# Mutations in a nanobody designed against adenosylcobinamide kinase

The starting design is a 124-residue nanobody (VHH) that meets its target, adenosylcobinamide kinase from Lachnospiraceae, mainly through CDR3. All structures are computed, and every statement about binding rests on a predicted score for the interface, not on measurement.

Target sequence: MELYIGGYAQGKLDYVLKKSGCGLDSVVDGALEDFADIGQGKEIINHFHEWFFLKLQQKEEPEKIIKQILSKRKDLIIISNEVGCGIVPMEETQREYRERLGRCLCDIAEKADRVERIISGLGQKIK

Starting nanobody: QVQLQESGGGLVQAGDSLRLSCAASGRGFSTKSMGWFRQAPGKEREFVAGISSDARSTHYADFVKGRFTISRDNVKNTVYLQMNSLKPEDTAVYYCAASIFQEARPREALYDYWGQGTQVTVSS

Co-folded model of the target and the binder:
Amino acid sequence: MELYIGGYAQGKLDYVLKKSGCGLDSVVDGALEDFADIGQGKEIINHFHEWFFLKLQQKEEPEKIIKQILSKRKDLIIISNEVGCGIVPMEETQREYRERLGRCLCDIAEKADRVERIISGLGQKIK
Amino acid sequence: QVQLQESGGGLVQAGDSLRLSCAASGRGFSTKSMGWFRQAPGKEREFVAGISSDARSTHYADFVKGRFTISRDNVKNTVYLQMNSLKPEDTAVYYCAASIFQEARPREALYDYWGQGTQVTVSS
């Protein structure tokens, strides 16, 4: 599986679609959809960081959920915003979210075959 | 933590215009996307309009149909909703909301800061 990260409005989805050759129909939007039982026609999880936030709000364990999904689907592409460059949230909920998402993304990156950072529509291979 | 206060609601006639304001106090307004939601009696709260943290992206619910415009002023820490061609079905309490994410989504659960609401009543 592959992981693509970057900041807000860096063109991550467009970059991944072009590189993978996948169409929009293969994309699951983590801001709008649950993907715990992802179908074979879905190849890309976009907005993973927003899905993660929603799961924490629901008092679920998103780290366990994604680990279980990735054990069954080794071919997925995950797109997420990066956490926490230079700004520390003042609220406990924001701090917990950033810490848990950051650790989860590190665990995903360790297991990924490819990790890229997207800056202004350009990919930087990290792994 | 950001705190939000709406103003500008009131009683108007169908066809009138109204401008809602949402003043933000506290920290972090400019890093948050903002949304307007509304709730009519007996109905679920629904998304009206959203604006990204940098004001470069806006979203509108289908029922808006070009009648409403969302804007923001990051110097004054204020979000606006200009409502034109108002209809009786626009009668609702309007809520200002903020999200820790820079992109505004039409999903209520992604907004964690809320104002008290302002009543808009449109008579026929």

Numbering is sequential along each chain and follows no antibody scheme. Binder I100, F101 and L110 cover a helical patch that includes target F53, L54 and Y97. Binder R105 and R107 lie near target A31, while binder D54, Q102 and E103 surround the target's loop residue Y8. Binder Q1 and Y113 reach target E91. Each variant is made from the running best and compared with it.

## 1. Position 105

The mutation is R to N at position 105 in CDR3. The arginine touches target A31, hydrogen-bonds to H47 and forms a salt bridge with E50. Computed binding goes down. Asparagine keeps only a hydrogen bond to E50, probably lacking the reach and charge to do more. Binder Y113 also loses contacts, and a new salt bridge from binder K32 to target E91 does not compensate.

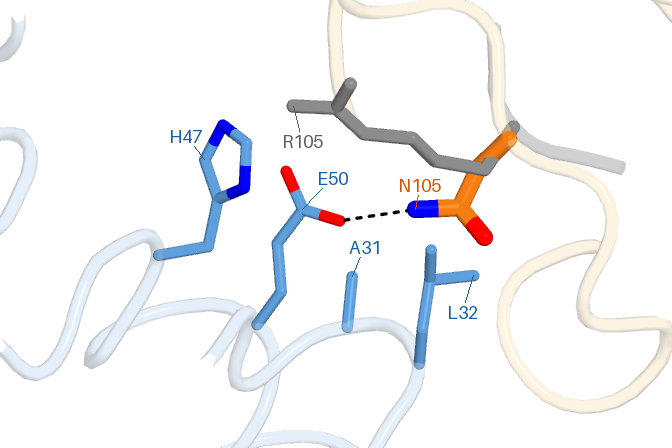
R to N at position 105 near target A31, L32, H47 and E50, with the old side chain gray, the new one orange and target residues blue. In every panel, a dashed line is a polar contact in that particular model; some don't hold up in repeat predictions, and the text doesn't count them.

## 2. Position 100

I to W at position 100 replaces a CDR3 residue nestled against target F53, Q94 and Y97. The variant is inferior by the score. Tryptophan retains only Q94, which suggests that its broad ring fits poorly beside the two aromatics.

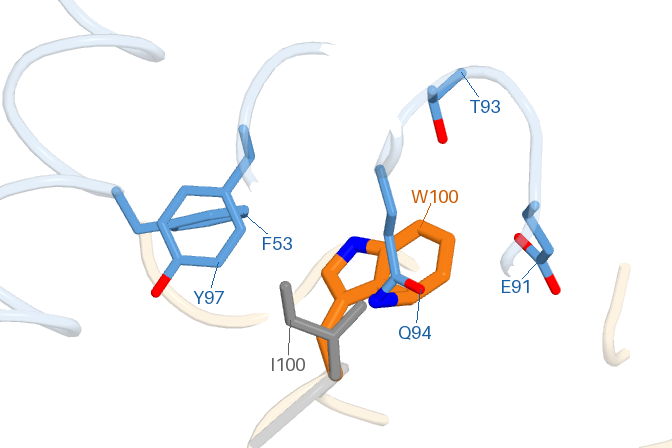
I to W at position 100, with target F53, Q94 and Y97.

## 3. Position 101

F to K at position 101 removes a CDR3 ring that contacts target H49, E50, F53 and Y97. The mutation is predicted to be strongly deleterious, and the nanobody cannot be placed reliably. A flexible, charged chain is probably a poor substitute in this aromatic setting, even with E50 nearby.

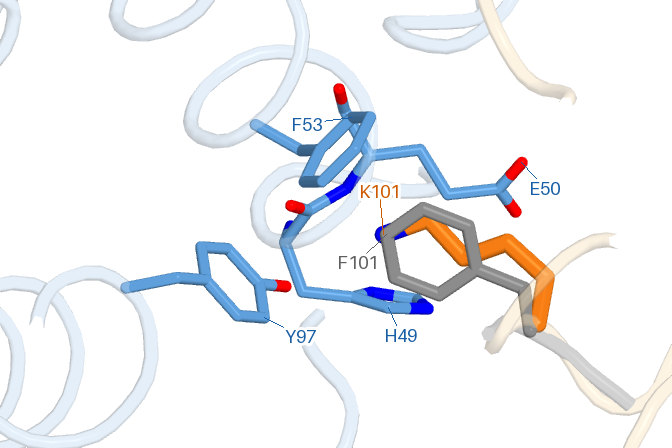
F to K at position 101, overlaid on the earlier pose with target H49, E50, F53 and Y97.

## 4. Position 56

R to G at position 56 alters a CDR2 residue with no consistent target contact. Computed binding is essentially unchanged, and the starting design remains the running best. Glycine makes no steady contact either, so this side chain appears dispensable.

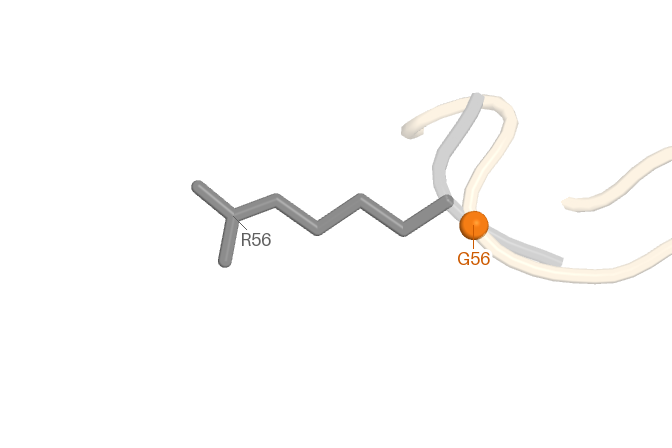
R to G at position 56, with no target residue close enough to draw.

## 5. Position 105

R to Y at position 105 exchanges the arginine that engages target A31, H47 and E50 for an aromatic. It comes out behind in the prediction. Tyrosine touches all three, adds L32 and keeps the H47 hydrogen bond, while binder K32 pairs with target E91. The missing E50 salt bridge suggests that charge matters more here than coverage.

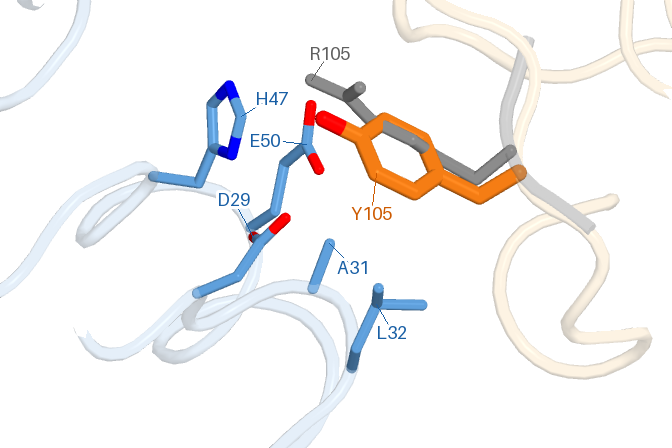
R to Y at position 105, with target D29, A31, L32, H47 and E50.

## 6. Positions 32, 103 and 110

This variant combines K to T at position 32, E to D at position 103 and L to F at position 110. K32 in CDR1 grazes target Q94, while in CDR3, E103 rests on target Y8 and L110 on F53 and L54. The set is predicted to be neutral and is not kept.

T32 has no steady contact, and D103 holds Y8 but approaches the like-charged target E50. F110 extends to target A31 and E50 as binder R105 loses its packing against H47 and E50. Gains and losses may cancel.

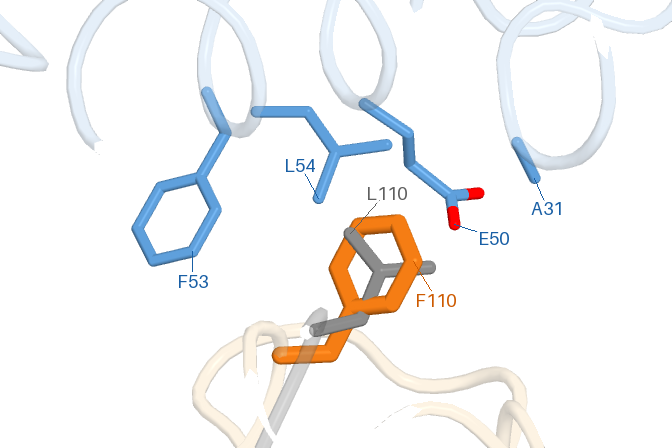
L to F at position 110, with target A31, E50, F53 and L54.

## 7. Position 102

Q to Y at position 102 changes a CDR3 residue lying against target Y8. Computed binding falls. Tyrosine still meets Y8, but binder R105 loses its packing against target H47, so the larger ring may disturb the loop.

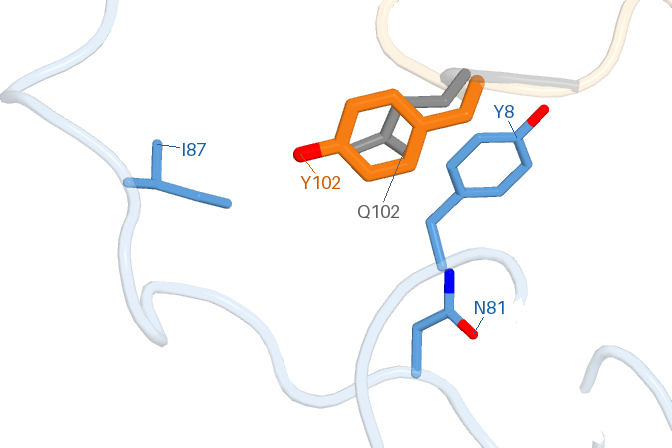
Q to Y at position 102, with target Y8, N81 and I87.

## 8. Position 105

R to D at position 105 reverses the charge of the residue paired with target E50 and H47. The variant is far inferior by the score and has no dependable binding orientation. Repulsion from E50 would explain why aspartate fares worse than the two uncharged replacements.

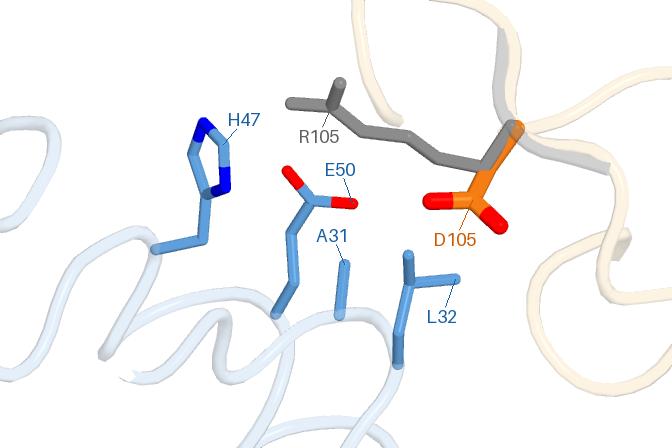
R to D at position 105, overlaid on the earlier pose with target A31, L32, H47 and E50.

## 9. Position 103

E to D at position 103, now alone, shortens the acid that touches target Y8. The variant comes out about level in the prediction and is not kept. Aspartate preserves the Y8 contact, and its closeness to target E50 carries no evident net cost.

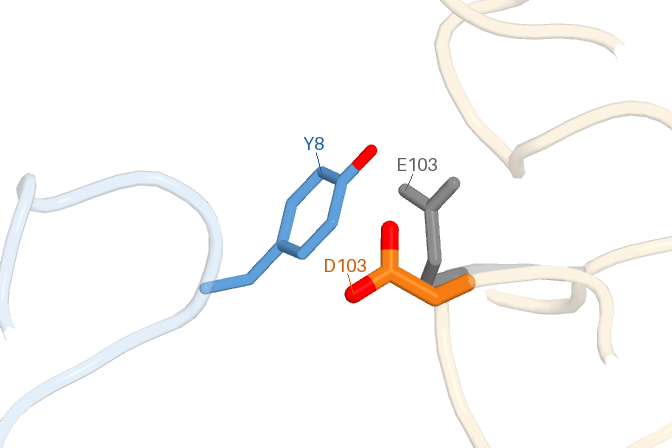
E to D at position 103, with target Y8.

## 10. Position 52

S to Y at position 52 enlarges a CDR2 residue that only brushes target Y8. Computed binding goes down sharply, and the placement of the nanobody becomes uncertain. There may be no room for a ring at this position.

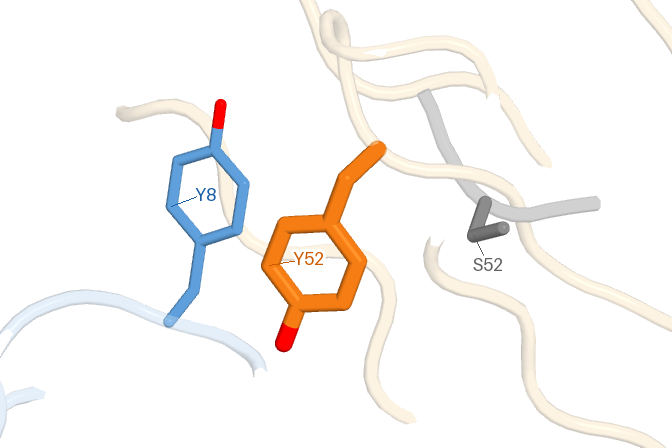
S to Y at position 52, with target Y8.

## 11. Position 107

R to P at position 107 replaces a CDR3 arginine that hydrogen-bonds to the backbone of target A31 and touches L32 and L54. The variant is superior by the score and becomes the running best.

Proline sits against A31 and L32. Binder R105 gives up A31 but gains a salt bridge with target D29, and binder L110 reaches target E50. Proline restricts the backbone and may hold the loop in a shape that favors these contacts.

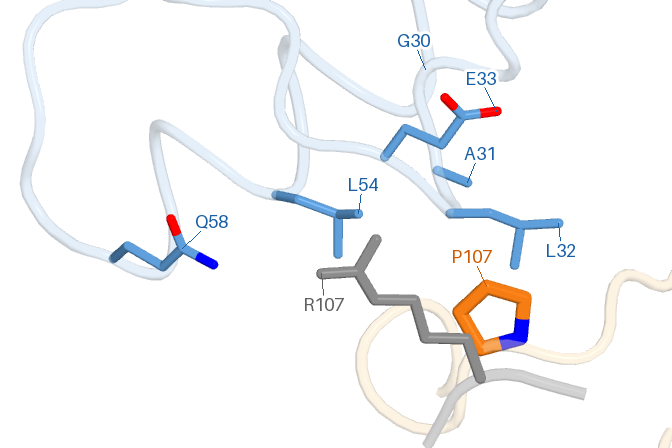
R to P at position 107, with target A31, L32 and L54.

## 12. Position 110

L to P at position 110 affects a CDR3 leucine that now contacts target A31, E50 and L54. The variant comes out far behind in the prediction, with no credible docked arrangement. Because phenylalanine was tolerated here within a combination, lost hydrophobic bulk or a distorted backbone is a plausible cause.

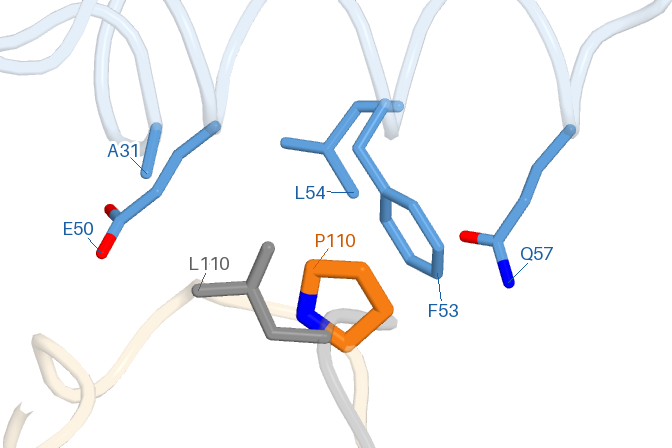
L to P at position 110, overlaid on the earlier pose with target A31, E50, F53 and L54.

## 13. Position 57

S to Y at position 57 enlarges a CDR2 residue in slight contact with target Y8. Computed binding goes up, and the mutation joins P107 in the running best. Tyrosine lies against target Y8 and A9, probably burying loop surface that serine cannot reach.

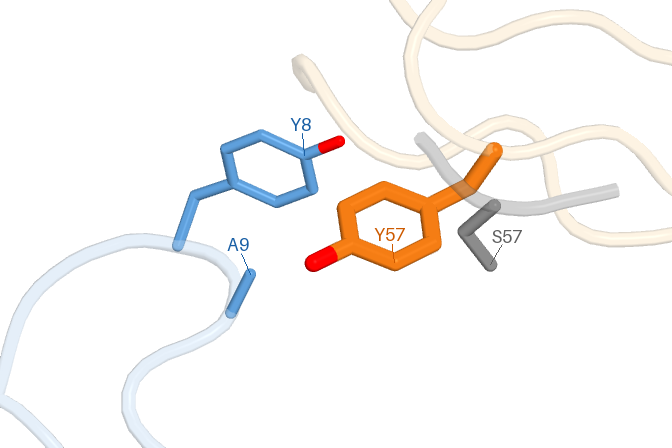
S to Y at position 57, with target Y8 and A9.

## 14. Position 109

A to G at position 109 removes a CDR3 methyl group that skims target F53 and L54. The mutation is predicted to be strongly deleterious, leaving no well-defined complex. Such marginal contacts do not explain so large an effect.

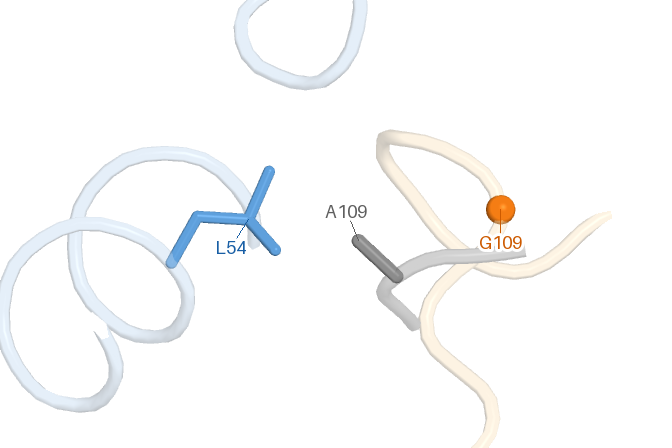
A to G at position 109, overlaid on the earlier pose with target L54.

## 15. Positions 31, 54 and 101

The mutations are T to V at position 31, D to F at position 54 and F to H at position 101. T31 in CDR1 has no steady contact, D54 hydrogen-bonds to target Y8, and F101 meets target H49, E50, F53 and Y97. The variant is far inferior by the score and cannot be positioned with confidence. Losing the hydrogen bond or making the ring at 101 polar could each contribute, but their effects are not separable.

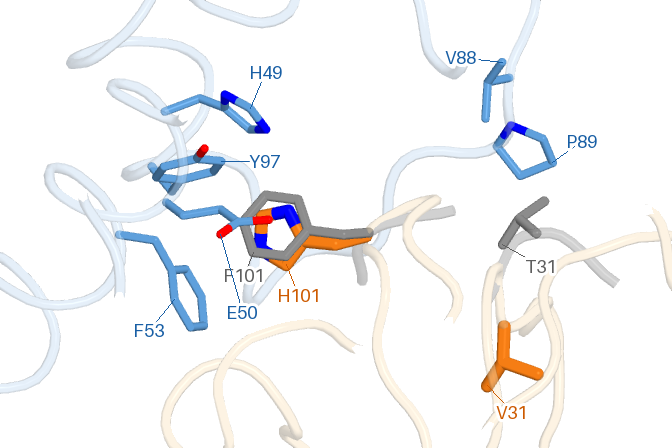
F to H at position 101 and T to V at position 31, overlaid on the earlier pose with target H49, E50, F53 and Y97.

## 16. Positions 31, 109 and 112

This variant carries T to D at position 31, A to G at position 109 and D to T at position 112. T31 has no steady contact, A109 skims target F53 and L54, and D112 in CDR3 grazes target F53 and Q57. It comes out ahead in the prediction, and all three mutations enter the running best.

D31 makes no steady contact, G109 stays marginal, and T112 brushes target F53 and E91. Binder E103 gains a hydrogen bond to target H47, while binder L110 loses target A31. The loop may settle differently, but no single mutation can be credited. Glycine at 109, strongly deleterious alone in the prediction, appears to depend on its context.

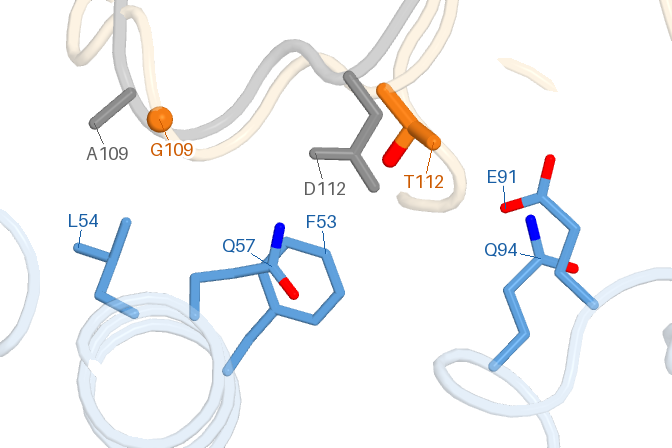
A to G at position 109 and D to T at position 112, with target F53, L54, Q57 and E91.

## 17. Positions 53, 56 and 101

The mutations are S to Y at position 53, R to Q at position 56 and F to A at position 101. In CDR2, S53 has no steady contact and R56 just reaches target A9, while F101 occupies the patch around target F53 and Y97. Computed binding drops steeply, and no reliable pose emerges. Removing the F101 ring is a plausible cause, consistent with the lysine variant, though it is not isolated here.

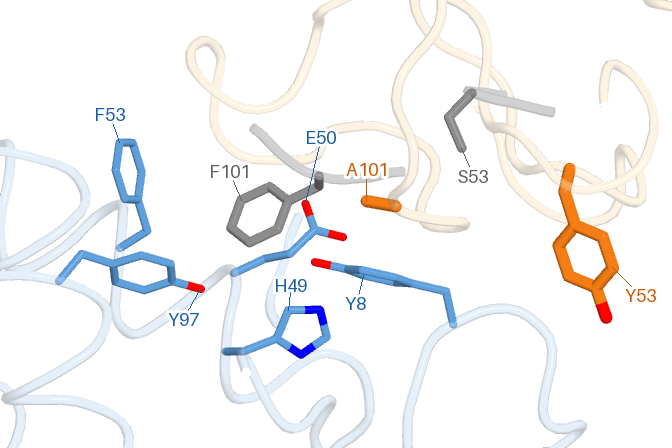
F to A at position 101 and S to Y at position 53, overlaid on the earlier pose with target Y8, H49, E50, F53 and Y97.

## The final design and what the target favors

The overall best is variant 16, which differs from the start at D31, Y57, P107, G109 and T112. It is far superior to the start by the score, and its interface is predicted with confidence.

Final nanobody: QVQLQESGGGLVQAGDSLRLSCAASGRGFSDKSMGWFRQAPGKEREFVAGISSDARYTHYADFVKGRFTISRDNVKNTVYLQMNSLKPEDTAVYYCAASIFQEARPPEGLYTYWGQGTQVTVSS

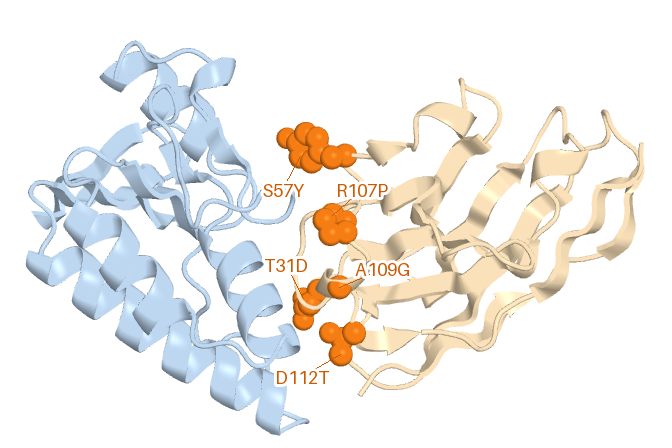
The final complex, with the target pale blue, the binder pale orange and side chains that differ from the start as orange spheres.

On the target's helices, the predictions favor well-fitted hydrophobic side chains: binder I100 and F101 against target F53 and Y97, and binder L110 against target L54. Binder Y113 adds a hydrogen bond to target Q94. At binder position 105 they favor a long, positive side chain, with arginine bridging target D29 and E50 and hydrogen-bonding to H47. Proline at 107 suits target A31 and L32. Around target Y8, the favored arrangement has binder S52 and D54 as small hydrogen-bonding partners, a tyrosine at 57, and Q102 and E103 alongside.

The predictions disfavor an uncharged or acidic residue at 105, loss of the phenylalanine at 101, large rings at 52, 100 or 102, and proline at 110. They support glycine at 109 only together with D31 and T112.